Student: The target is ribosomal subunit interface protein from Gammaproteobacteria.

Target sequence: MHIEIQSRDQPLDTALRAHIERRLGFALGRFSNRINRVEVTLSNLNGPRGGVDQHCQIRVAAGRLPTLVVEETAAELGAAIDRAVDRCGRNLARQVSRERNFSRDAWPVGDASSI

Starting minibinder: SRARREVIELAESAGSAKEFFKRMVRFRGLEGNEELYEPLFRQASKMGPEEGREFREDFVRDFESQGFESLEDIYDYLNGPLNFFYYYFVRLPQ

Predicted starting complex, target first:
Amino acid sequence: MHIEIQSRDQPLDTALRAHIERRLGFALGRFSNRINRVEVTLSNLNGPRGGVDQHCQIRVAAGRLPTLVVEETAAELGAAIDRAVDRCGRNLARQVSRERNFSRDAWPVGDASSI
Amino acid sequence: SRARREVIELAESAGSAKEFFKRMVRFRGLEGNEELYEPLFRQASKMGPEEGREFREDFVRDFESQGFESLEDIYDYLNGPLNFFYYYFVRLPQ
Repeated sequence: MHIEIQSRDQPLDTALRAHIERRLGFALGRFSNRINRVEVTLSNLNGPRGGVDQHCQIRVAAGRLPTLVVEETAAELGAAIDRAVDRCGRNLARQVSRERNFSRDAWPVGDASSI
Repeated sequence: SRARREVIELAESAGSAKEFFKRMVRFRGLEGNEELYEPLFRQASKMGPEEGREFREDFVRDFESQGFESLEDIYDYLNGPLNFFYYYFVRLPQ
């Protein structure tokens, strides 16, 4: 699973990068053998009342699965990220569950090649 | 289930990120293969106390959000983070 993080309106600091990678690792780690790339795009959105909302888009390119796109907006960037990651994890879990019902794939762990 | 509580207890009572990963490997039943994870344990030992605590807290948050129906589901979940963080910390240093 390759992770790319792009921040359009602010520099991406080390702590924020580490947080995103950590959250993606826990939420998507069990699907990592099926994920080619995860693209995270962070940006600011101007609200109608002049406030600035934080926006997080996560795009998951998973070989045999449909491409997943999740978008979240919040007053705080961490909240937008956390909600987007959680939705990605839940959506992939549902897609994998459907696939298991139609096939008996090996476990997604690296040891699957040794079975 | 009892297995869910055991995983949470193991994670919360771990004193470091290194101990956290060791406990997850052992819980998963990979005790005989701990040598394969030694590079991960070494990288995890480089985390300071605050980063290690944040790591374990984020694990518990994500783990508690899961709807596990079996021990097999828990093992499947744990294999993901173990293999991903091995790859990310050992093979693709940032």

The structures and binding outcomes here are all predictions, with no affinity measurements behind them. What happens when the binder takes F20V, F55L and Q66M?

Tutor: It is predicted to bind far worse, with no reliable pose. In the starting binder, F20 grazes target F26, F55 packs against target R22 and F26, and Q66 hydrogen-bonds to target R30. Shrinking two aromatic side chains and removing an amide could each contribute.

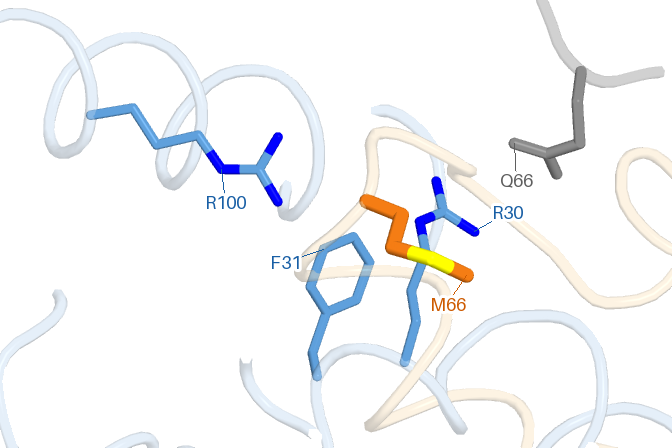
Q66M near target R30, F31 and R100, with the variant overlaid on the earlier pose (old side chain gray, new orange, target residues blue). In every panel, a dashed line is a polar contact in that particular model; some don't hold up in repeat predictions, and the text doesn't count them.

Student: And F55L alone?

Tutor: The modelled interface deteriorates, and the pose is again uncertain. Leucine offers target R22 and F26 less surface than phenylalanine does, which may matter with the rest of helix 4 as it stands. The starting design remains the running best.

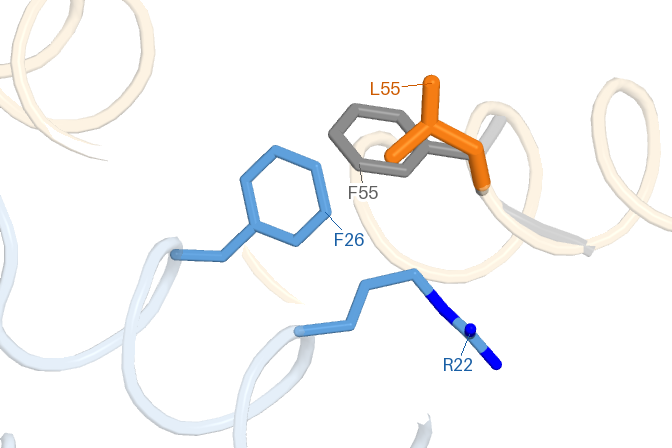
F55L beside target R22 and F26.

Student: What about F20L with S65A?

Tutor: That variant is far inferior by the score and has no dependable pose. F20, in helix 2, only brushes target F26, and S65, in helix 4, has no steady contact, so the contacts don't explain so large a drop.

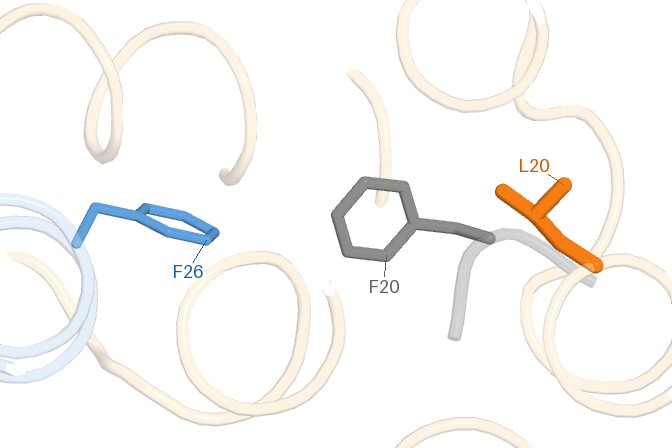
F20L near target F26, with the variant overlaid on the earlier pose.

Student: How do R61Q and N79E fare?

Tutor: Predicted binding is about the same, though the pose shifts. Binder R61 sits near the like charge of target R23 but forms a salt bridge with target D82. Glutamine only skims both, so relief and loss may cancel. Position 79 has no lasting contact either way. Neither edit is kept.

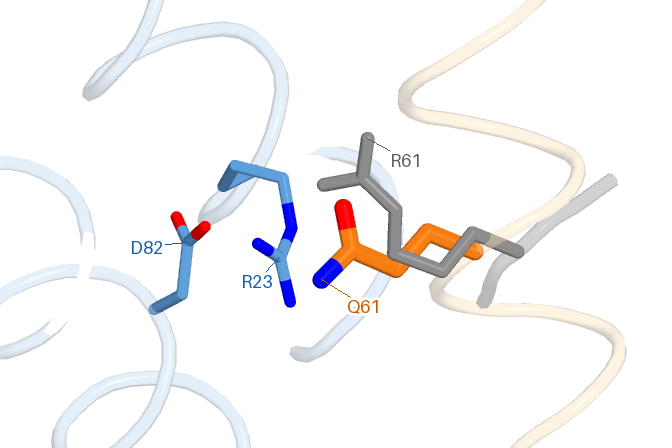
R61Q beside target R23 and D82.

Student: And R61A with D62S?

Tutor: The modelled interface improves, making this the running best. A61 gives up the salt bridge and the repulsion, while S62 still packs on target F26 without putting a negative charge near target D86. Removing both like-charge pairings plausibly helps, though neither edit is tested alone. As the pose shifts, binder Y77 gains a hydrogen bond to the F26 backbone, and binder Y88 leaves target I3.

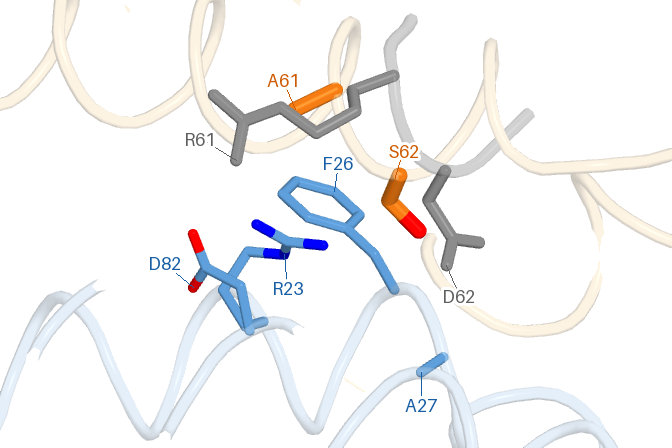
D62S and R61A with target R23, F26, A27 and D82.

Student: What do R4I, S65A and G67P do on top of that?

Tutor: They give a design predicted to bind worse. Positions 4 and 67 stay clear of the target, 65 just grazes target D86 before and after, and binder Y88 even regains target I3. Proline might strain a loop that held glycine, but the contacts offer no explanation.

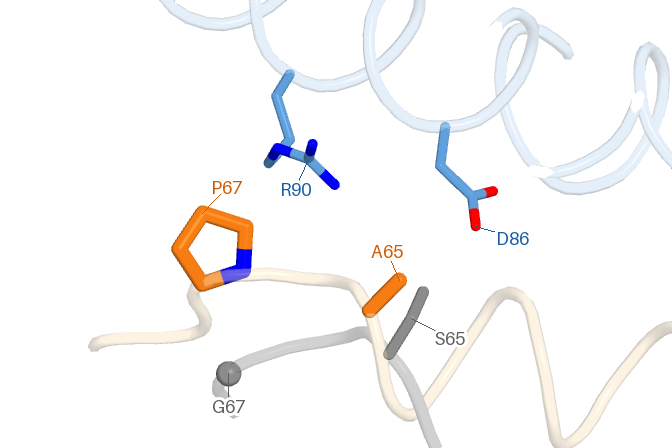
S65A and G67P near target D86 and R90.

Student: What about D58A, G80S and F85V?

Tutor: The modelled interface deteriorates sharply, leaving no trustworthy pose. Binder D58 hydrogen-bonds to target H19, forms a salt bridge with R22 and packs against R22, R23 and F26. Binder F85 covers target R22, G25 and F26, while G80 lies just by G29 and R30. Losing the carboxylate or the ring seems costly, but the blame can't be divided.

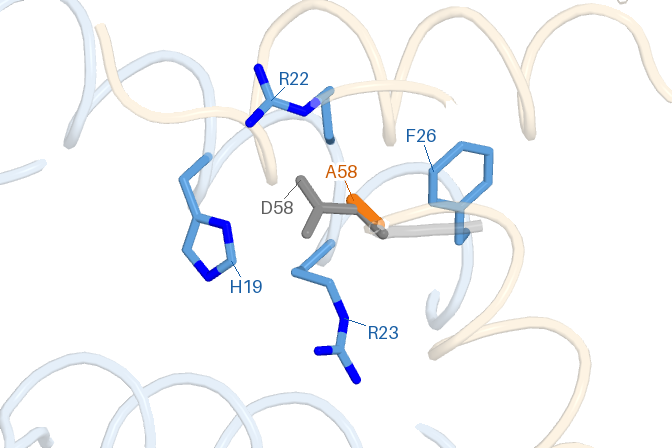
D58A with target H19, R22, R23 and F26, the variant overlaid on the earlier pose.

Student: And R4I with E69D?

Tutor: This pair is superior by the score and joins the running best. Neither position, in helix 1 or the loop after helix 4, steadily touches the target, so any effect is presumably indirect. Binder Y88 trades its hydrogen bond to target E21 for one to the backbone of target M1.

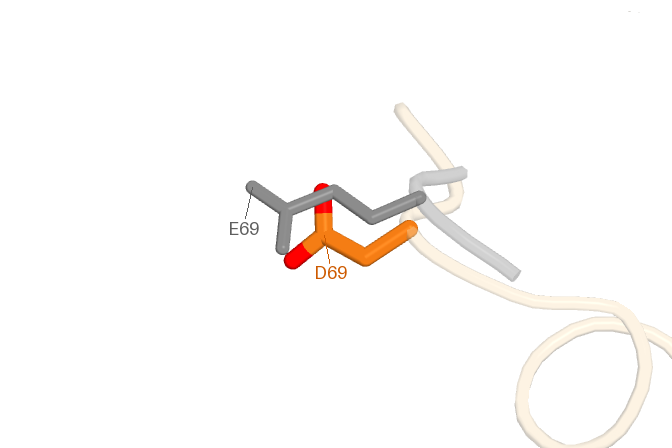
E69D, with no target residue close enough to draw.

Student: How about E54H and Q66K?

Tutor: Predicted binding is much worse, and no pose is convincing. Binder E54 loses the negative charge behind its salt bridge with target R22, and Q66, lightly touching target R30, becomes positive. Both changes seem ill suited to an arginine-rich surface.

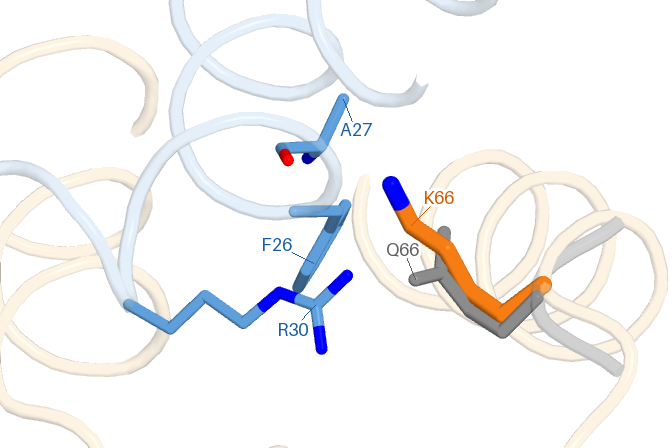
Q66K near target F26, A27 and R30, with the variant overlaid on the earlier pose.

Student: What does P81A do?

Tutor: The design is predicted to bind better, so A81 is carried forward. Proline packs on target F26, whereas alanine only brushes G25 and F26. The binder also loses F20's packing on F26, D58's packing on target R22 and Y77's hydrogen bond to the F26 backbone. Contacts don't account for the gain; perhaps alanine lets helix 5 form more regularly.

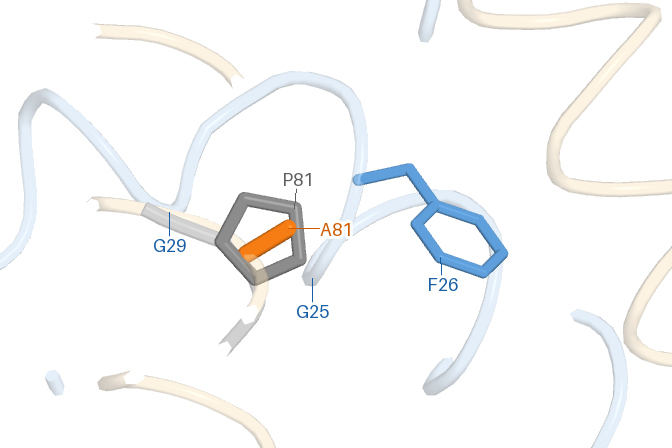
P81A beside target G25, F26 and G29.

Student: And D58N with D76H?

Tutor: By the score it is far inferior, with an unresolved pose. Asparagine keeps roughly the shape of D58 but cannot make its salt bridge with target R22. Binder D76 lies at the fringe of target R30 and R100. Removing two acids near arginines probably hurts, though their shares are unknown.

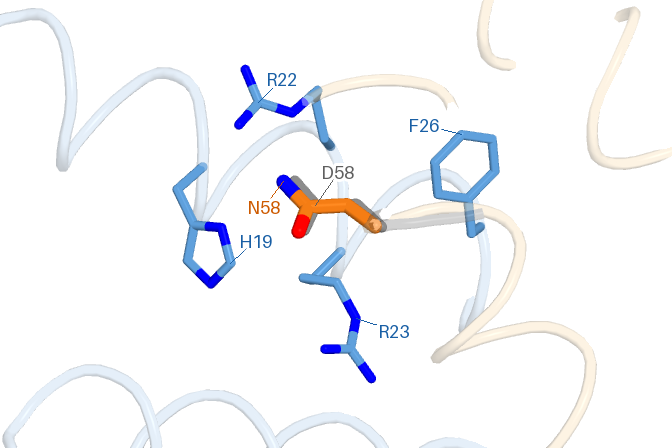
D58N with target H19, R22, R23 and F26, the variant overlaid on the earlier pose.

Student: What about F84L?

Tutor: The modelled interface deteriorates. Binder F84 spans target M1, I3 and G25, while leucine packs on G25 and G29, apparently lacking the reach for the target's N-terminus. Binder D76 gains packing on target R30 and Y88 a hydrogen bond to the M1 backbone, but these don't compensate.

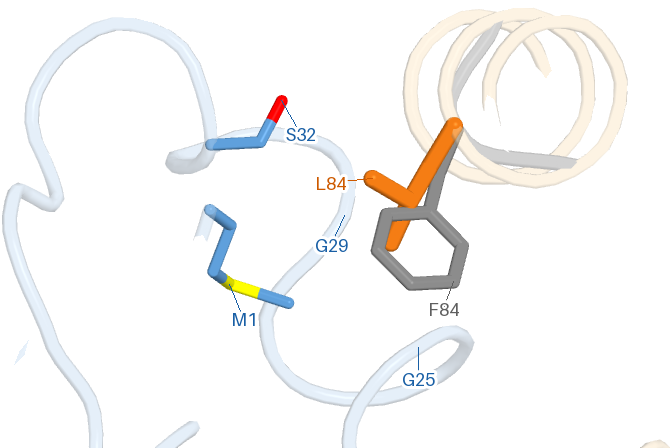
F84L with target M1, G25, G29 and S32, the old binder overlaid on the new pose.

Student: And next door, F85I?

Tutor: It is predicted to bind worse. Of target R22, G25 and F26, isoleucine keeps only F26, and binder E54 loses its salt bridge with R22. A flat ring likely fits over the glycine better than a branched side chain does.

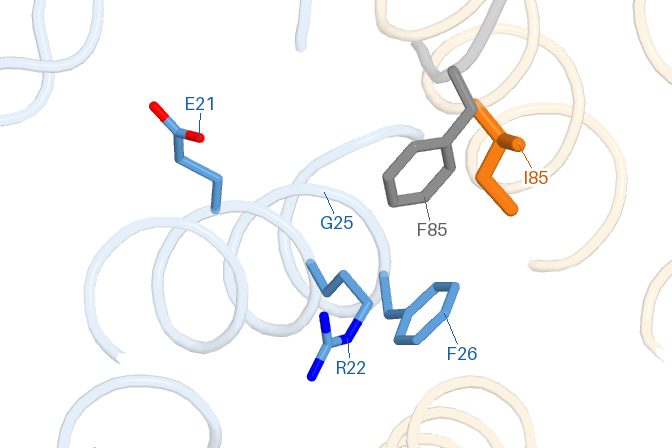
F85I with target E21, R22, G25 and F26.

Student: How does F55W fare?

Tutor: The score is essentially unchanged, and the edit isn't kept. Tryptophan packs on target R22 and F26 as phenylalanine does, and binder F20 and A81 gain packing on F26. There seems to be room for a larger ring, but no reward.

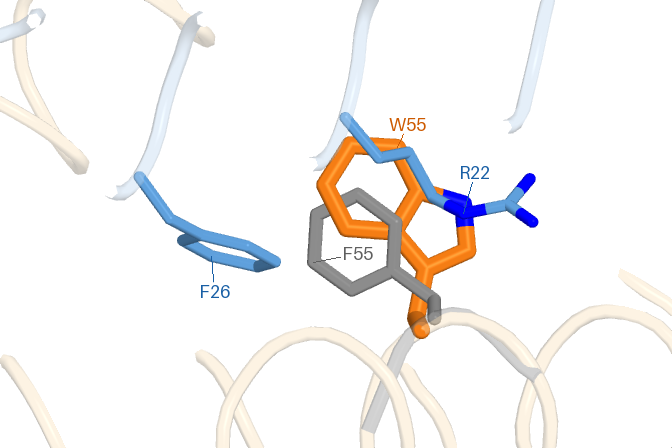
F55W beside target R22 and F26.

Student: What about F55L, S65A and D73E together?

Tutor: The modelled interface improves, and all three enter the running best. L55 holds target R22 and F26. A65 loses serine's hydrogen bond to target D86 but keeps the packing there and a backbone hydrogen bond to target R90. E73 drops the salt bridge to target R100. Binder F20 and A81 settle onto F26 as S62 leaves it. No edit can be credited alone, and since F55L hurts the starting design, its effect apparently depends on its surroundings.

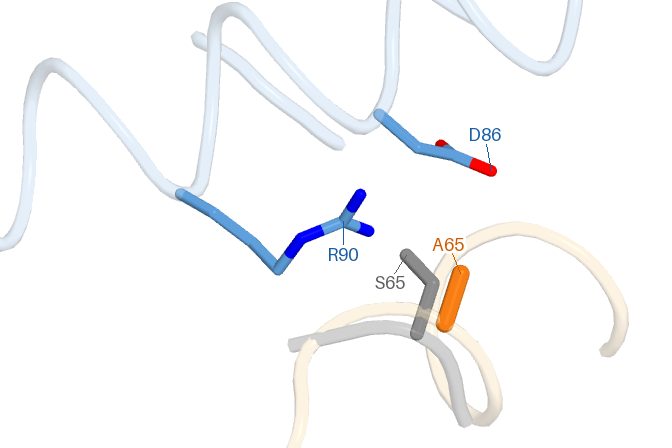
S65A beside target D86 and R90.

Student: And F59M with Y88F?

Tutor: Predicted binding holds level, so the running best stays. M59 takes over the packing on target F26. F88 still rests against target E21 without the hydrogen bond, and binder F68 gains packing on target R30. The tyrosine hydroxyl looks dispensable in this combination.

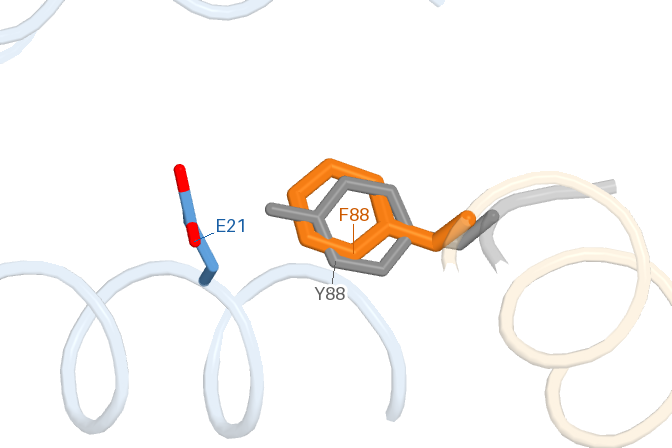
Y88F beside target E21.

Student: What happens with E54L, S62N and Y88S?

Tutor: The variant is predicted to bind far worse. L54 forfeits the salt bridge with target R22, and S88 no longer reaches target E21. N62 gains packing on target F26 and A27 and a hydrogen bond to D86, but the pose shifts and binder Y77 leaves target R30. The losses presumably outweigh those gains.

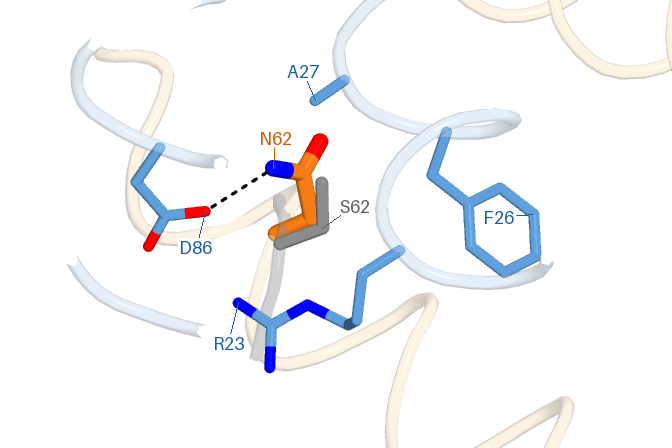
S62N with target R23, F26, A27 and D86.

Student: Which design is best overall?

Tutor: The one carrying R4I, F55L, R61A, D62S, S65A, E69D, D73E and P81A. It is far superior to the start by the score, and its interface is confidently predicted.

Final sequence: SRAIREVIELAESAGSAKEFFKRMVRFRGLEGNEELYEPLFRQASKMGPEEGRELREDFVASFEAQGFDSLEEIYDYLNGALNFFYYYFVRLPQ

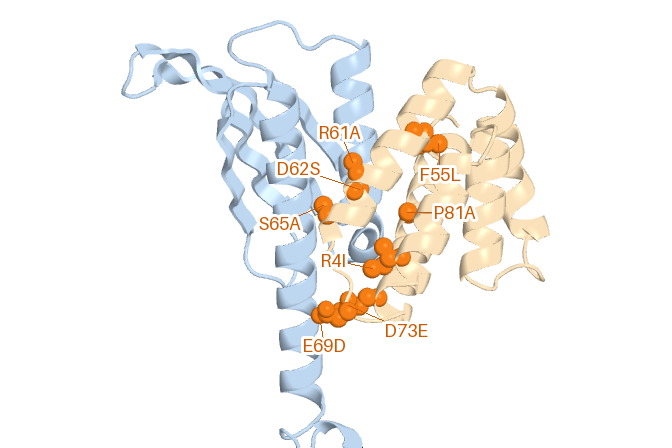
The final complex, target pale blue and binder pale orange, with side chains that differ from the start as orange spheres.

Student: So what does this target want from a binder?

Tutor: The predictions favor a hydrophobic cradle around target F26, built from binder F20, L55, F59, Y77, A81 and F85. They favor phenylalanine at 85, over target R22 and G25, and at 84, reaching target M1 and I3; an aliphatic replacement at either fares worse. Position 55 can take several large hydrophobic side chains, depending on context, and 81 prefers alanine to proline.

Around that core, they favor acids at binder 54 and 58 facing target R22, Q66, D76 and Y77 against target R30, an aromatic at 88 against target E21, and small neutral residues at 61, 62 and 65. They argue against stripping those acids, shrinking F20 or Y88, or placing like charges beside target R23, R30 or D86, although that evidence comes from combined edits.